# Shaping a nanobody against a sugar transporter subunit

The starting design is a 126-residue nanobody that lays its three binding loops, CDR1 to CDR3, across the helices of the PTS lactose/cellobiose transporter subunit IIA from Enterobacterales. All structures and binding effects here are computed estimates, and none is measured.

Target: MDMEATVMELIINAGESRSLAMQALQAARKGVWQDVDRLMQDAADAAKRAHDVQTMLIGMAEGCGKV

Starting design: QVQLVESGGGLVQAGDSLRLSCAASGRTDSPYFMGWFRQALGKEREFVAVISGYGGSTYYTDSVKGRFTISRDNAKNTVYLQMNSLKPEDTAVYYCARLDRNYFGGFHNEKAYDYWGQGTQVTVSS

Here is the predicted structure of the unmutated complex.
């Protein structure tokens, strides 16, 4: 497992989640409610992906000690 | 169903630039992370680059950092790979791929990708 790529994957997915939540707020200001629902779901999915990557990193630390 | 079509490959000399395009058919409401992979003759397919769904983040394999740039235009449903300072070692079939939302093995792993294009040949002569 490539540690650098895995850490970057965590960072990228967490950032994507934040960006999507901000975009959902902009869509809400415009009254585009279909976009709000989609963007919020996409943000939740990105947050879940970031959490899954974080869990993988924790498992690596526990299995191999400190890296 | 999604179709990915790569274009822009060709024969160039070392030091030249090429820009590959990956057009996605089938509109989705939510853009996916998209990746580029390449496969040289007789070798396994290897990760080149990935871009986030809304285009804010990218990651590259070490051998192309500083030379290749991945980008996207979501209005056109298209992803690009700008390849500068090409070397003979970059000779390969280049594939565009879509990251599965429930992927395993990380976004640098080809098994994480659920749809693939047919590939476009890039040949770099010395």
């Amino acid at each position: 497992m490539d540690m650098e790529a895995t850490v970057m994957e965590l960072i990228i997915n967490a950032g994507e989640s934040r960006s999507l939540a901000m975009q959902a707020l902009q869509a809400a200001r415009k009254g585009v409610w279909q976009d709000v629902d989609r963007l919020m779901q996409d943000a939740a999915d990105a947050a879940k992906r970031a959490h899954d990557v974080q869990t993988m990193l924790i498992g690596m630390a526990e299995g191999c000690g400190k890296v | 169903q999604v179709q990915l079509v790569e274009s822009g490959g060709g024969l160039v000399q070392a030091g030249d630039s090429l820009r590959l395009s990956c057009a996605a058919s089938g509109r989705t409401d939510s853009p996916y992370f998209m990746g580029w992979f390449r496969q040289a003759l007789g070798k396994e397919r290897e990760f080149v680059a990935v871009i986030s769904g809304y285009g804010g983040s990218t990651y590259y394999t070490d051998s192309v950092k500083g030379r290749f740039t991945i980008s996207r235009d979501n209005a056109k449903n298209t992803v690009y790979l700008q390849m500068n300072s090409l070397k003979p070692e970059d000779t390969a079939v280049y594939y565009c791929a879509r990251l599965d939302r429930n992927y395993f093995g990380g976004f640098h792993n080809e098994k994480a990708y659920d749809y693939w294009g047919q590939g476009t040949q890039v040949t770099v002569s010395s």

Numbering is sequential along each chain, and every swap is in the binder.

In CDR2, Ser52 and the backbones of Gly53 and Tyr54 hydrogen-bond to target Glu16. In CDR3, Tyr103 and the backbone of Phe107 do the same with target Glu9. Between these glutamates, target Ile12 meets binder Phe33, Ser57 and Phe107. Each variant is compared with the baseline, the best design so far.

## The loops around target Ile12

Problem: Does Ser30Ile + Tyr54Lys + Asp100Phe + Phe107Tyr leave binding increased, decreased or unchanged?

Solution: Predicted binding is greatly decreased. No reliable pose emerges, so the new contacts are unknown. Ile30 cannot make serine's hydrogen bond to target Asp42, and Lys54 brings charge where a ring lay against target Leu20. Either could contribute.

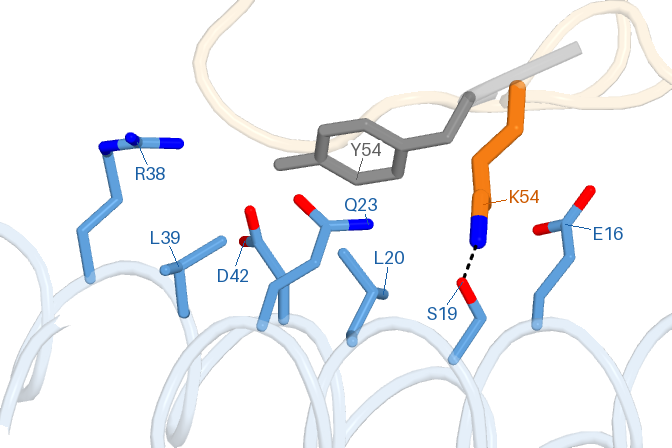
Tyr54Lys near target Glu16, Leu20 and Gln23, with the old side chain gray, the new one orange and target residues blue. Only one of the repeated predictions is pictured each time, with dashes for its possible hydrogen bonds; the discussion ignores those that don't recur across predictions.

Problem: Would the nanobody bind better or worse after Phe33Pro + Arg101Lys?

Solution: Far worse, by prediction, and its placement is uncertain. Arg101 in CDR3 has no consistent partner, whereas Phe33 in CDR1 covers target Ile12 and Glu16. Losing that ring to a rigid proline is the likelier cause.

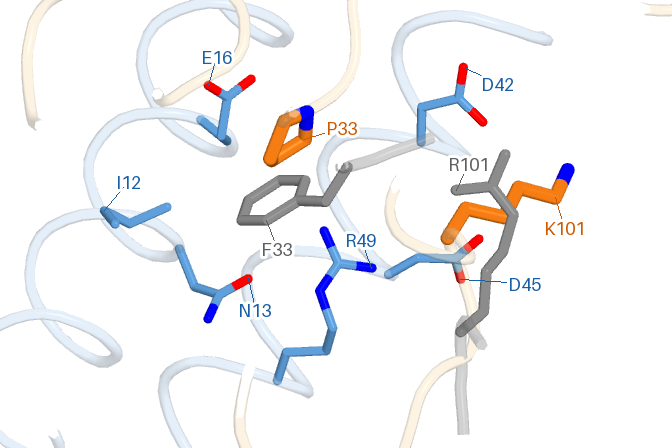
Phe33Pro + Arg101Lys with target Ile12, Glu16, Asp42 and Arg49.

Problem: Could you say whether Phe33Ile + Tyr54Asn + Tyr59Leu + Gly106Tyr is favourable for binding?

Solution: No, it is modelled as highly unfavourable, with no clear docking position. Three aromatic rings disappear from a surface running from target Ala5 to Gln23, which plausibly removes too much packing.

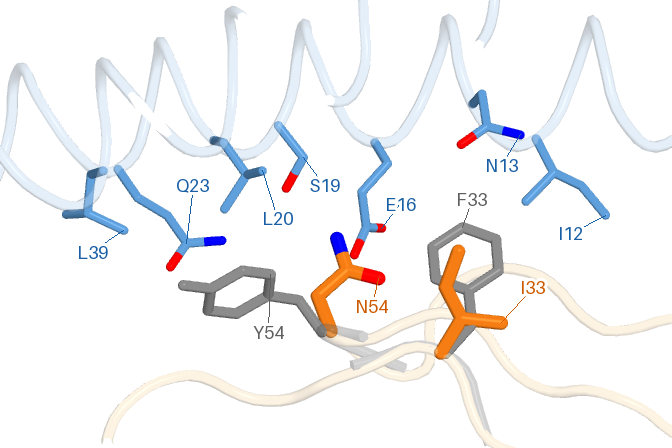
Tyr54Asn + Phe33Ile laid onto the baseline pose, with target Ile12, Glu16 and Leu20.

Problem: Report the expected outcome of Ser57Ala + Thr58Leu + Tyr59Val relative to the baseline.

Solution: Binding is expected to be severely impaired, and the pose is unresolved. In the baseline, this CDR2 stretch rests Ser57 on target Ile12 and Tyr59 on target Ala5 and Met8. Valine may be too short to reach the latter pair.

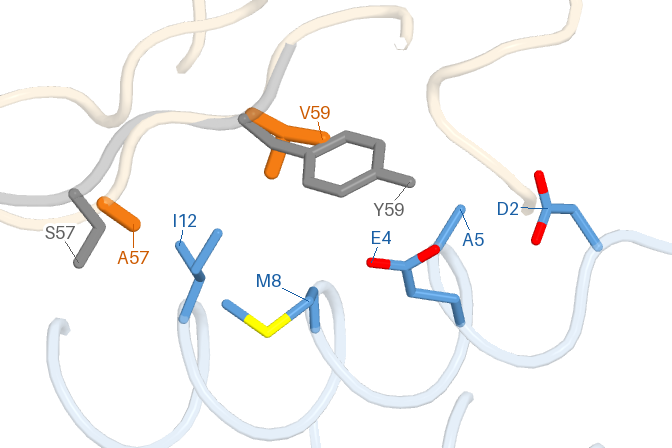
Tyr59Val + Ser57Ala laid onto the baseline pose, with target Ala5, Met8 and Ile12.

Problem: Is Ser30Gly + Tyr59His + Tyr103Trp + Phe107Met a weaker or stronger partner?

Solution: Much weaker, as computed, and without a dependable pose. All four swaps alter contacting residues. Tyr103, for example, sits against target Glu9 and Arg49, where the bulkier tryptophan, lacking a hydroxyl, may fit poorly.

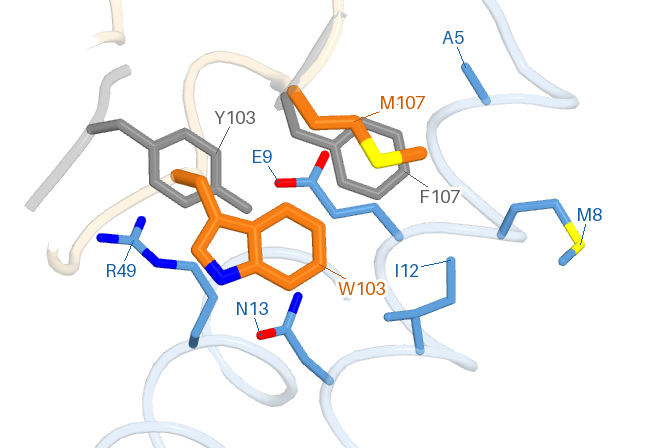
Tyr103Trp + Phe107Met laid onto the baseline pose, with target Glu9, Ile12 and Arg49.

Problem: Classify the effect of Tyr54Asn + Ser57Thr + Tyr103Glu + Gly106Ser on binding.

Solution: Predicted binding is sharply decreased. The variant cannot be placed reliably, but Glu103 would put a negative charge where tyrosine hydrogen-bonds to target Glu9, so repulsion is plausible. Asn54 also offers target Leu20 little nonpolar surface.

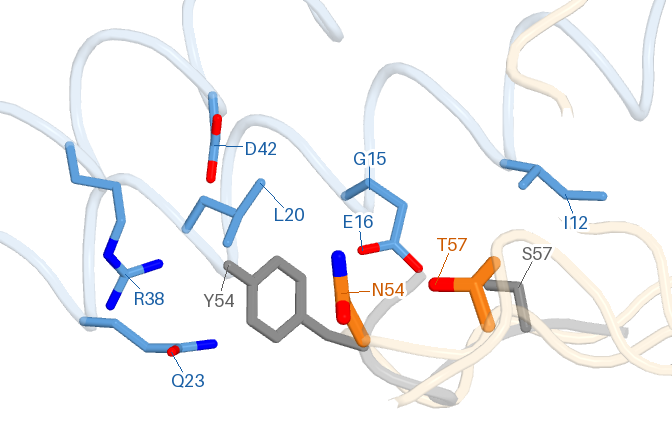
Tyr54Asn + Ser57Thr with target Ile12, Glu16 and Leu20.

## Along the helix, from target Asp2 to Gln23

Problem: Would binding be better or worse after Gly55Ile + Arg101Lys?

Solution: Far better, by prediction, and this variant replaces the start as the baseline. Gly55 has no regular contact, but Ile55 lies against target Gly15, Glu16 and Ser19, and its backbone hydrogen-bonds to that glutamate. Isoleucine probably fills the space over the target's glycine, which has no side chain.

Lys101 finds no lasting partner, so Ile55 is the likelier contributor, though it is not tested alone. The gain comes despite CDR1 losing hydrogen bonds to target Arg38 and Asp42.

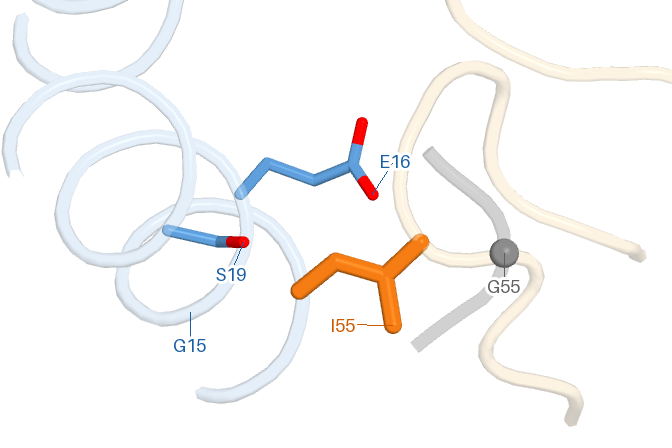
Gly55Ile with target Gly15, Glu16 and Ser19.

Problem: Is Phe104Lys + His108Tyr + Glu110Ala a favourable change?

Solution: Yes, it is modelled as favourable, and all three CDR3 swaps join the baseline. Tyr108 stays on target Ala5 and hydrogen-bonds to target Thr6, where histidine bonded to target Asp2. Position 104 still only grazes the target, and 110 has no consistent contact, although the added positive charge overall may suit this acidic surface. Target Glu4 loses both a salt bridge with binder Lys65 and a repulsive approach from binder Asp62.

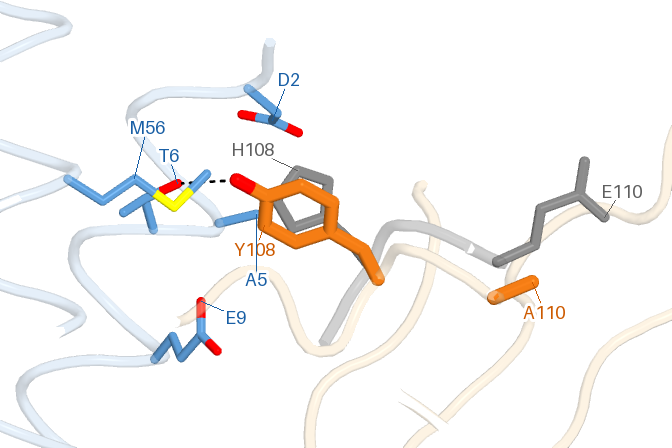
His108Tyr + Glu110Ala with target Asp2, Ala5 and Thr6.

Problem: What is expected of Phe33Thr + Tyr54Arg relative to the baseline?

Solution: Binding is expected to be badly impaired. Thr33 keeps target Ile12 but loses target Asn13 and Glu16. Arg54 leaves tyrosine's site around target Leu20 and ends up beside target Arg18, a like charge. The binder shifts, and its Ser52 lets go of target Glu16, suggesting that CDR2 has lost its anchor.

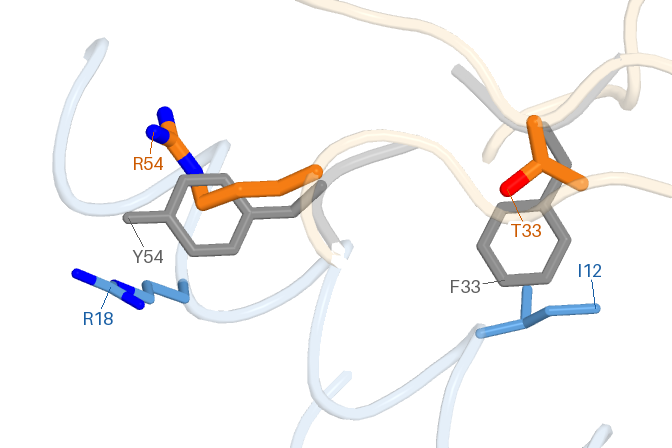
Tyr54Arg + Phe33Thr with target Ile12 and Arg18, the old binder laid onto the new pose.

Problem: Does Gly53Ala + Tyr54Val + Asp100Pro + Asn109Arg make a weaker or stronger partner?

Solution: Stronger, as computed, and it becomes the baseline. Ala53 and Val54 keep the backbone bonds to target Glu16, and valine still reaches target Leu20, so a ring seems unnecessary here. Pro100 has no stable contact, and Arg109 only brushes target Met56. However, binder Lys101 gains a salt bridge with target Asp42 and a backbone hydrogen bond to target Arg49, perhaps because the neighbouring proline reshapes CDR3.

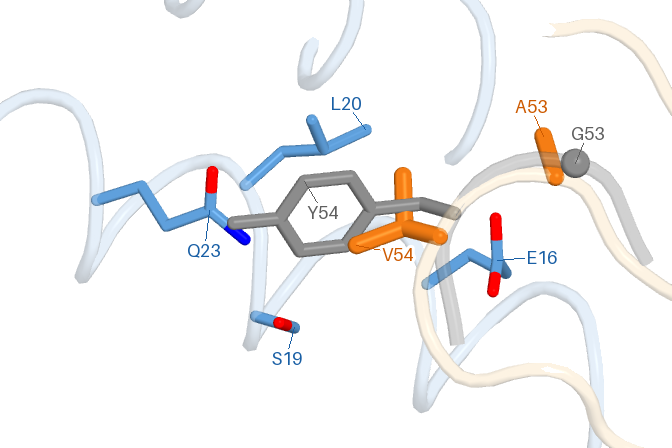
Tyr54Val + Gly53Ala with target Glu16, Ser19, Leu20 and Gln23.

## The surface between target Glu9 and Leu20

Problem: Classify binding after Phe33Tyr + Gly106Pro as increased, decreased or unchanged.

Solution: Predicted binding is greatly decreased. Tyr33 trades packing against target Ile12 and Glu16 for a hydrogen bond to target Asn13. Pro106 touches target Met56, but lacks the backbone NH that glycine can donate to target Glu9. That bond disappears, as does binder Tyr103's hold on the same glutamate, probably outweighing the new contacts.

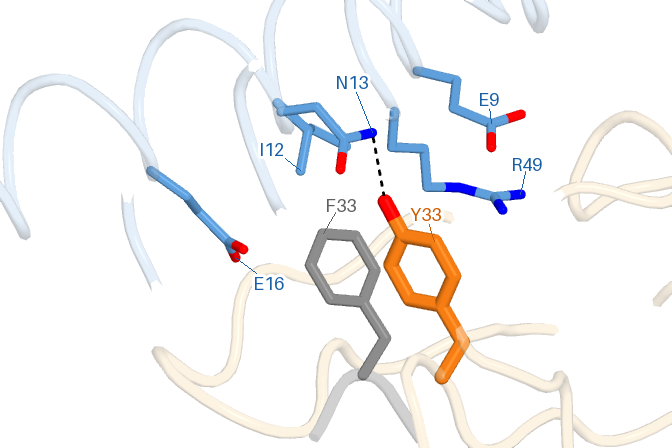
Phe33Tyr with target Ile12, Asn13 and Glu16.

Problem: Would the nanobody bind better or worse after Ile55Trp + Phe107Tyr?

Solution: Worse, by prediction. Trp55 keeps target Gly15 but exchanges target Ser19 for Ile12, and binder Val54 no longer presses against target Glu16. Tyr107 retains phenylalanine's contacts. Tryptophan may be too bulky, though a cost from tyrosine's hydroxyl cannot be excluded.

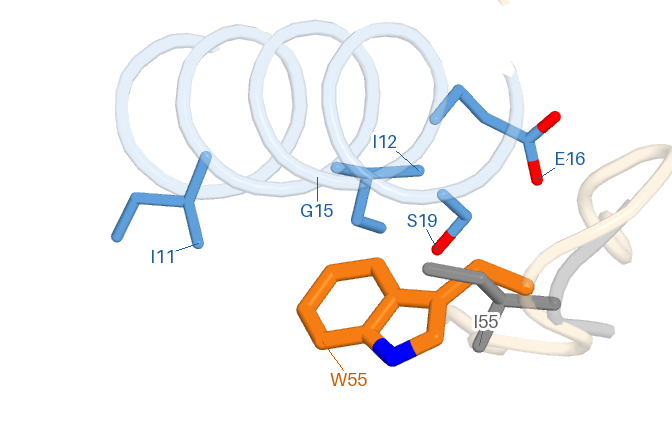
Ile55Trp with target Ile12, Gly15 and Ser19.

Problem: Could you say whether Phe33Val + Ile55Pro + Phe107Met favours binding?

Solution: No, it is modelled as strongly unfavourable. Met107 preserves the old contacts, but Val33 hardly reaches target Ile12, and Pro55 loses both its packing and its backbone bond to target Glu16. The binder moves, and its Ser52 and Val54 lose their bonds to that glutamate too. Proline's missing NH may help unravel this network.

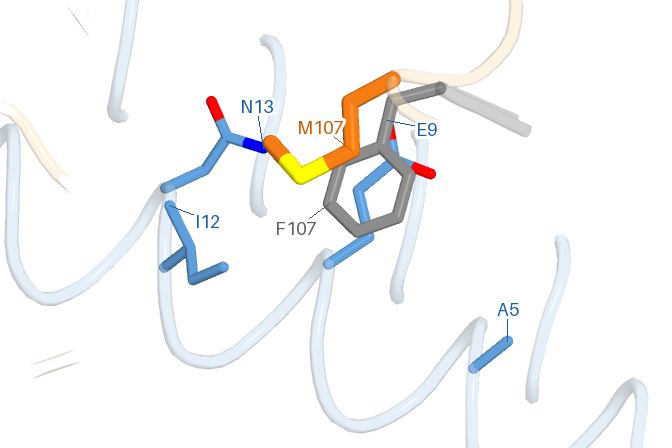
Phe107Met with target Glu9 and Ile12.

Problem: Report the expected outcome of Phe33Leu + Ala53Pro + Gly56Ala + Phe107Val.

Solution: Binding is expected to be impaired relative to the baseline. Leu33 and Val107 both give up close packing with target Ile12. Pro53 touches target Glu16 without the former hydrogen bond, and position 56 remains marginal. A new salt bridge from binder Lys104 to target Asp52 apparently does not compensate.

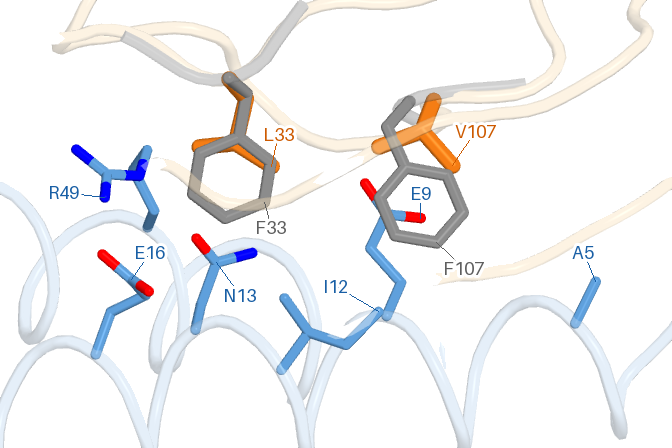
Phe33Leu + Phe107Val with target Glu9, Ile12 and Glu16.

Problem: Is Phe33Ile + Ile55Pro + Thr58Asn + Phe107Trp a weaker or stronger partner?

Solution: Much weaker, as computed, with no trustworthy pose to inspect. Both phenylalanines flanking target Ile12 are replaced, and Pro55 cannot donate a backbone hydrogen bond to target Glu16. Packing and polar contacts may therefore suffer together.

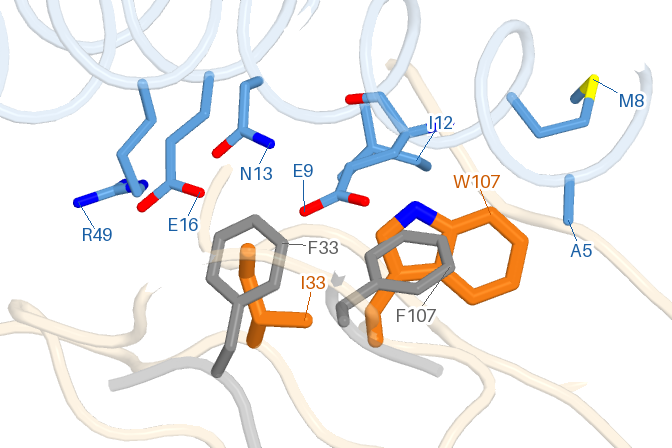
Phe107Trp + Phe33Ile with target Glu9, Ile12 and Glu16.

Problem: Classify the effect of Val54Gln + Phe107Lys on binding.

Solution: Predicted binding is steeply decreased, and the binder's position is unclear. In the baseline, Val54 covers target Leu20 and Phe107 covers target Ile12. Polar or charged replacements probably suit those hydrocarbon surfaces poorly, even with glutamates nearby.

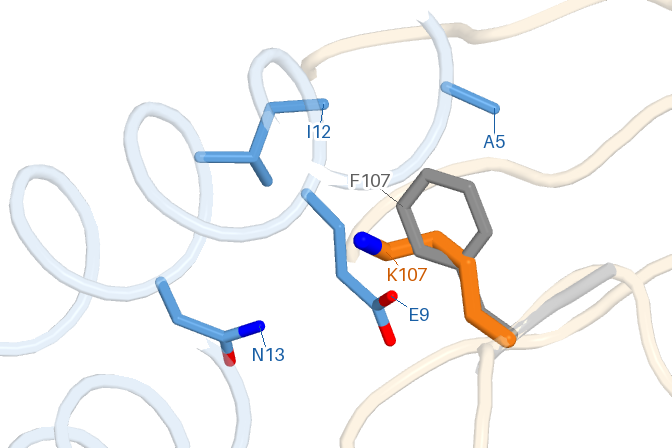
Phe107Lys laid onto the baseline pose, with target Glu9 and Ile12.

## The whole interface

The best design overall carries Gly53Ala + Tyr54Val + Gly55Ile + Asp100Pro + Arg101Lys + Phe104Lys + His108Tyr + Asn109Arg + Glu110Ala. It is predicted to bind far better than the start, with a confidently modelled interface.

Final design: QVQLVESGGGLVQAGDSLRLSCAASGRTDSPYFMGWFRQALGKEREFVAVISAVIGSTYYTDSVKGRFTISRDNAKNTVYLQMNSLKPEDTAVYYCARLPKNYKGGFYRAKAYDYWGQGTQVTVSS

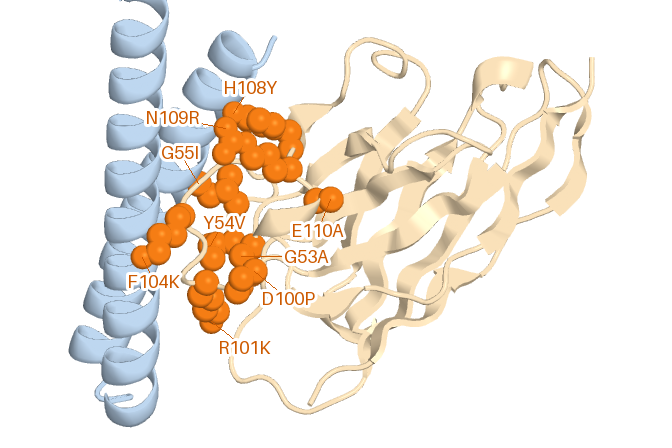
The final complex, with the target pale blue, the binder pale orange and side chains that differ from the start as orange spheres.

## What this target wants

The predictions favour hydrogen bonds to two target glutamates, surrounded by nonpolar packing. Binder Ser52 and the backbone of positions 53 to 55 hold target Glu16, while binder Tyr103 and the backbones of Gly106 and Phe107 hold target Glu9. Between them, binder Phe33 and Phe107 cover target Ile12, and every variant replacing either fares worse.

In CDR2, the favoured side chains are branched and hydrophobic: Val54 against target Leu20, and Ile55 over target Gly15 and Ser19. Binder Tyr59 and Tyr108 cover the helix near target Ala5, and binder Lys101 supplies a positive partner for target Asp42.

Because swaps always come in groups, single-position preferences remain inferences. With that caution, the predictions favour avoiding proline at binder positions 53, 55 and 106, polar or charged side chains at 54, a bulky ring at 55, and loss of the tyrosines at 59 and 103 or the phenylalanines at 33 and 107.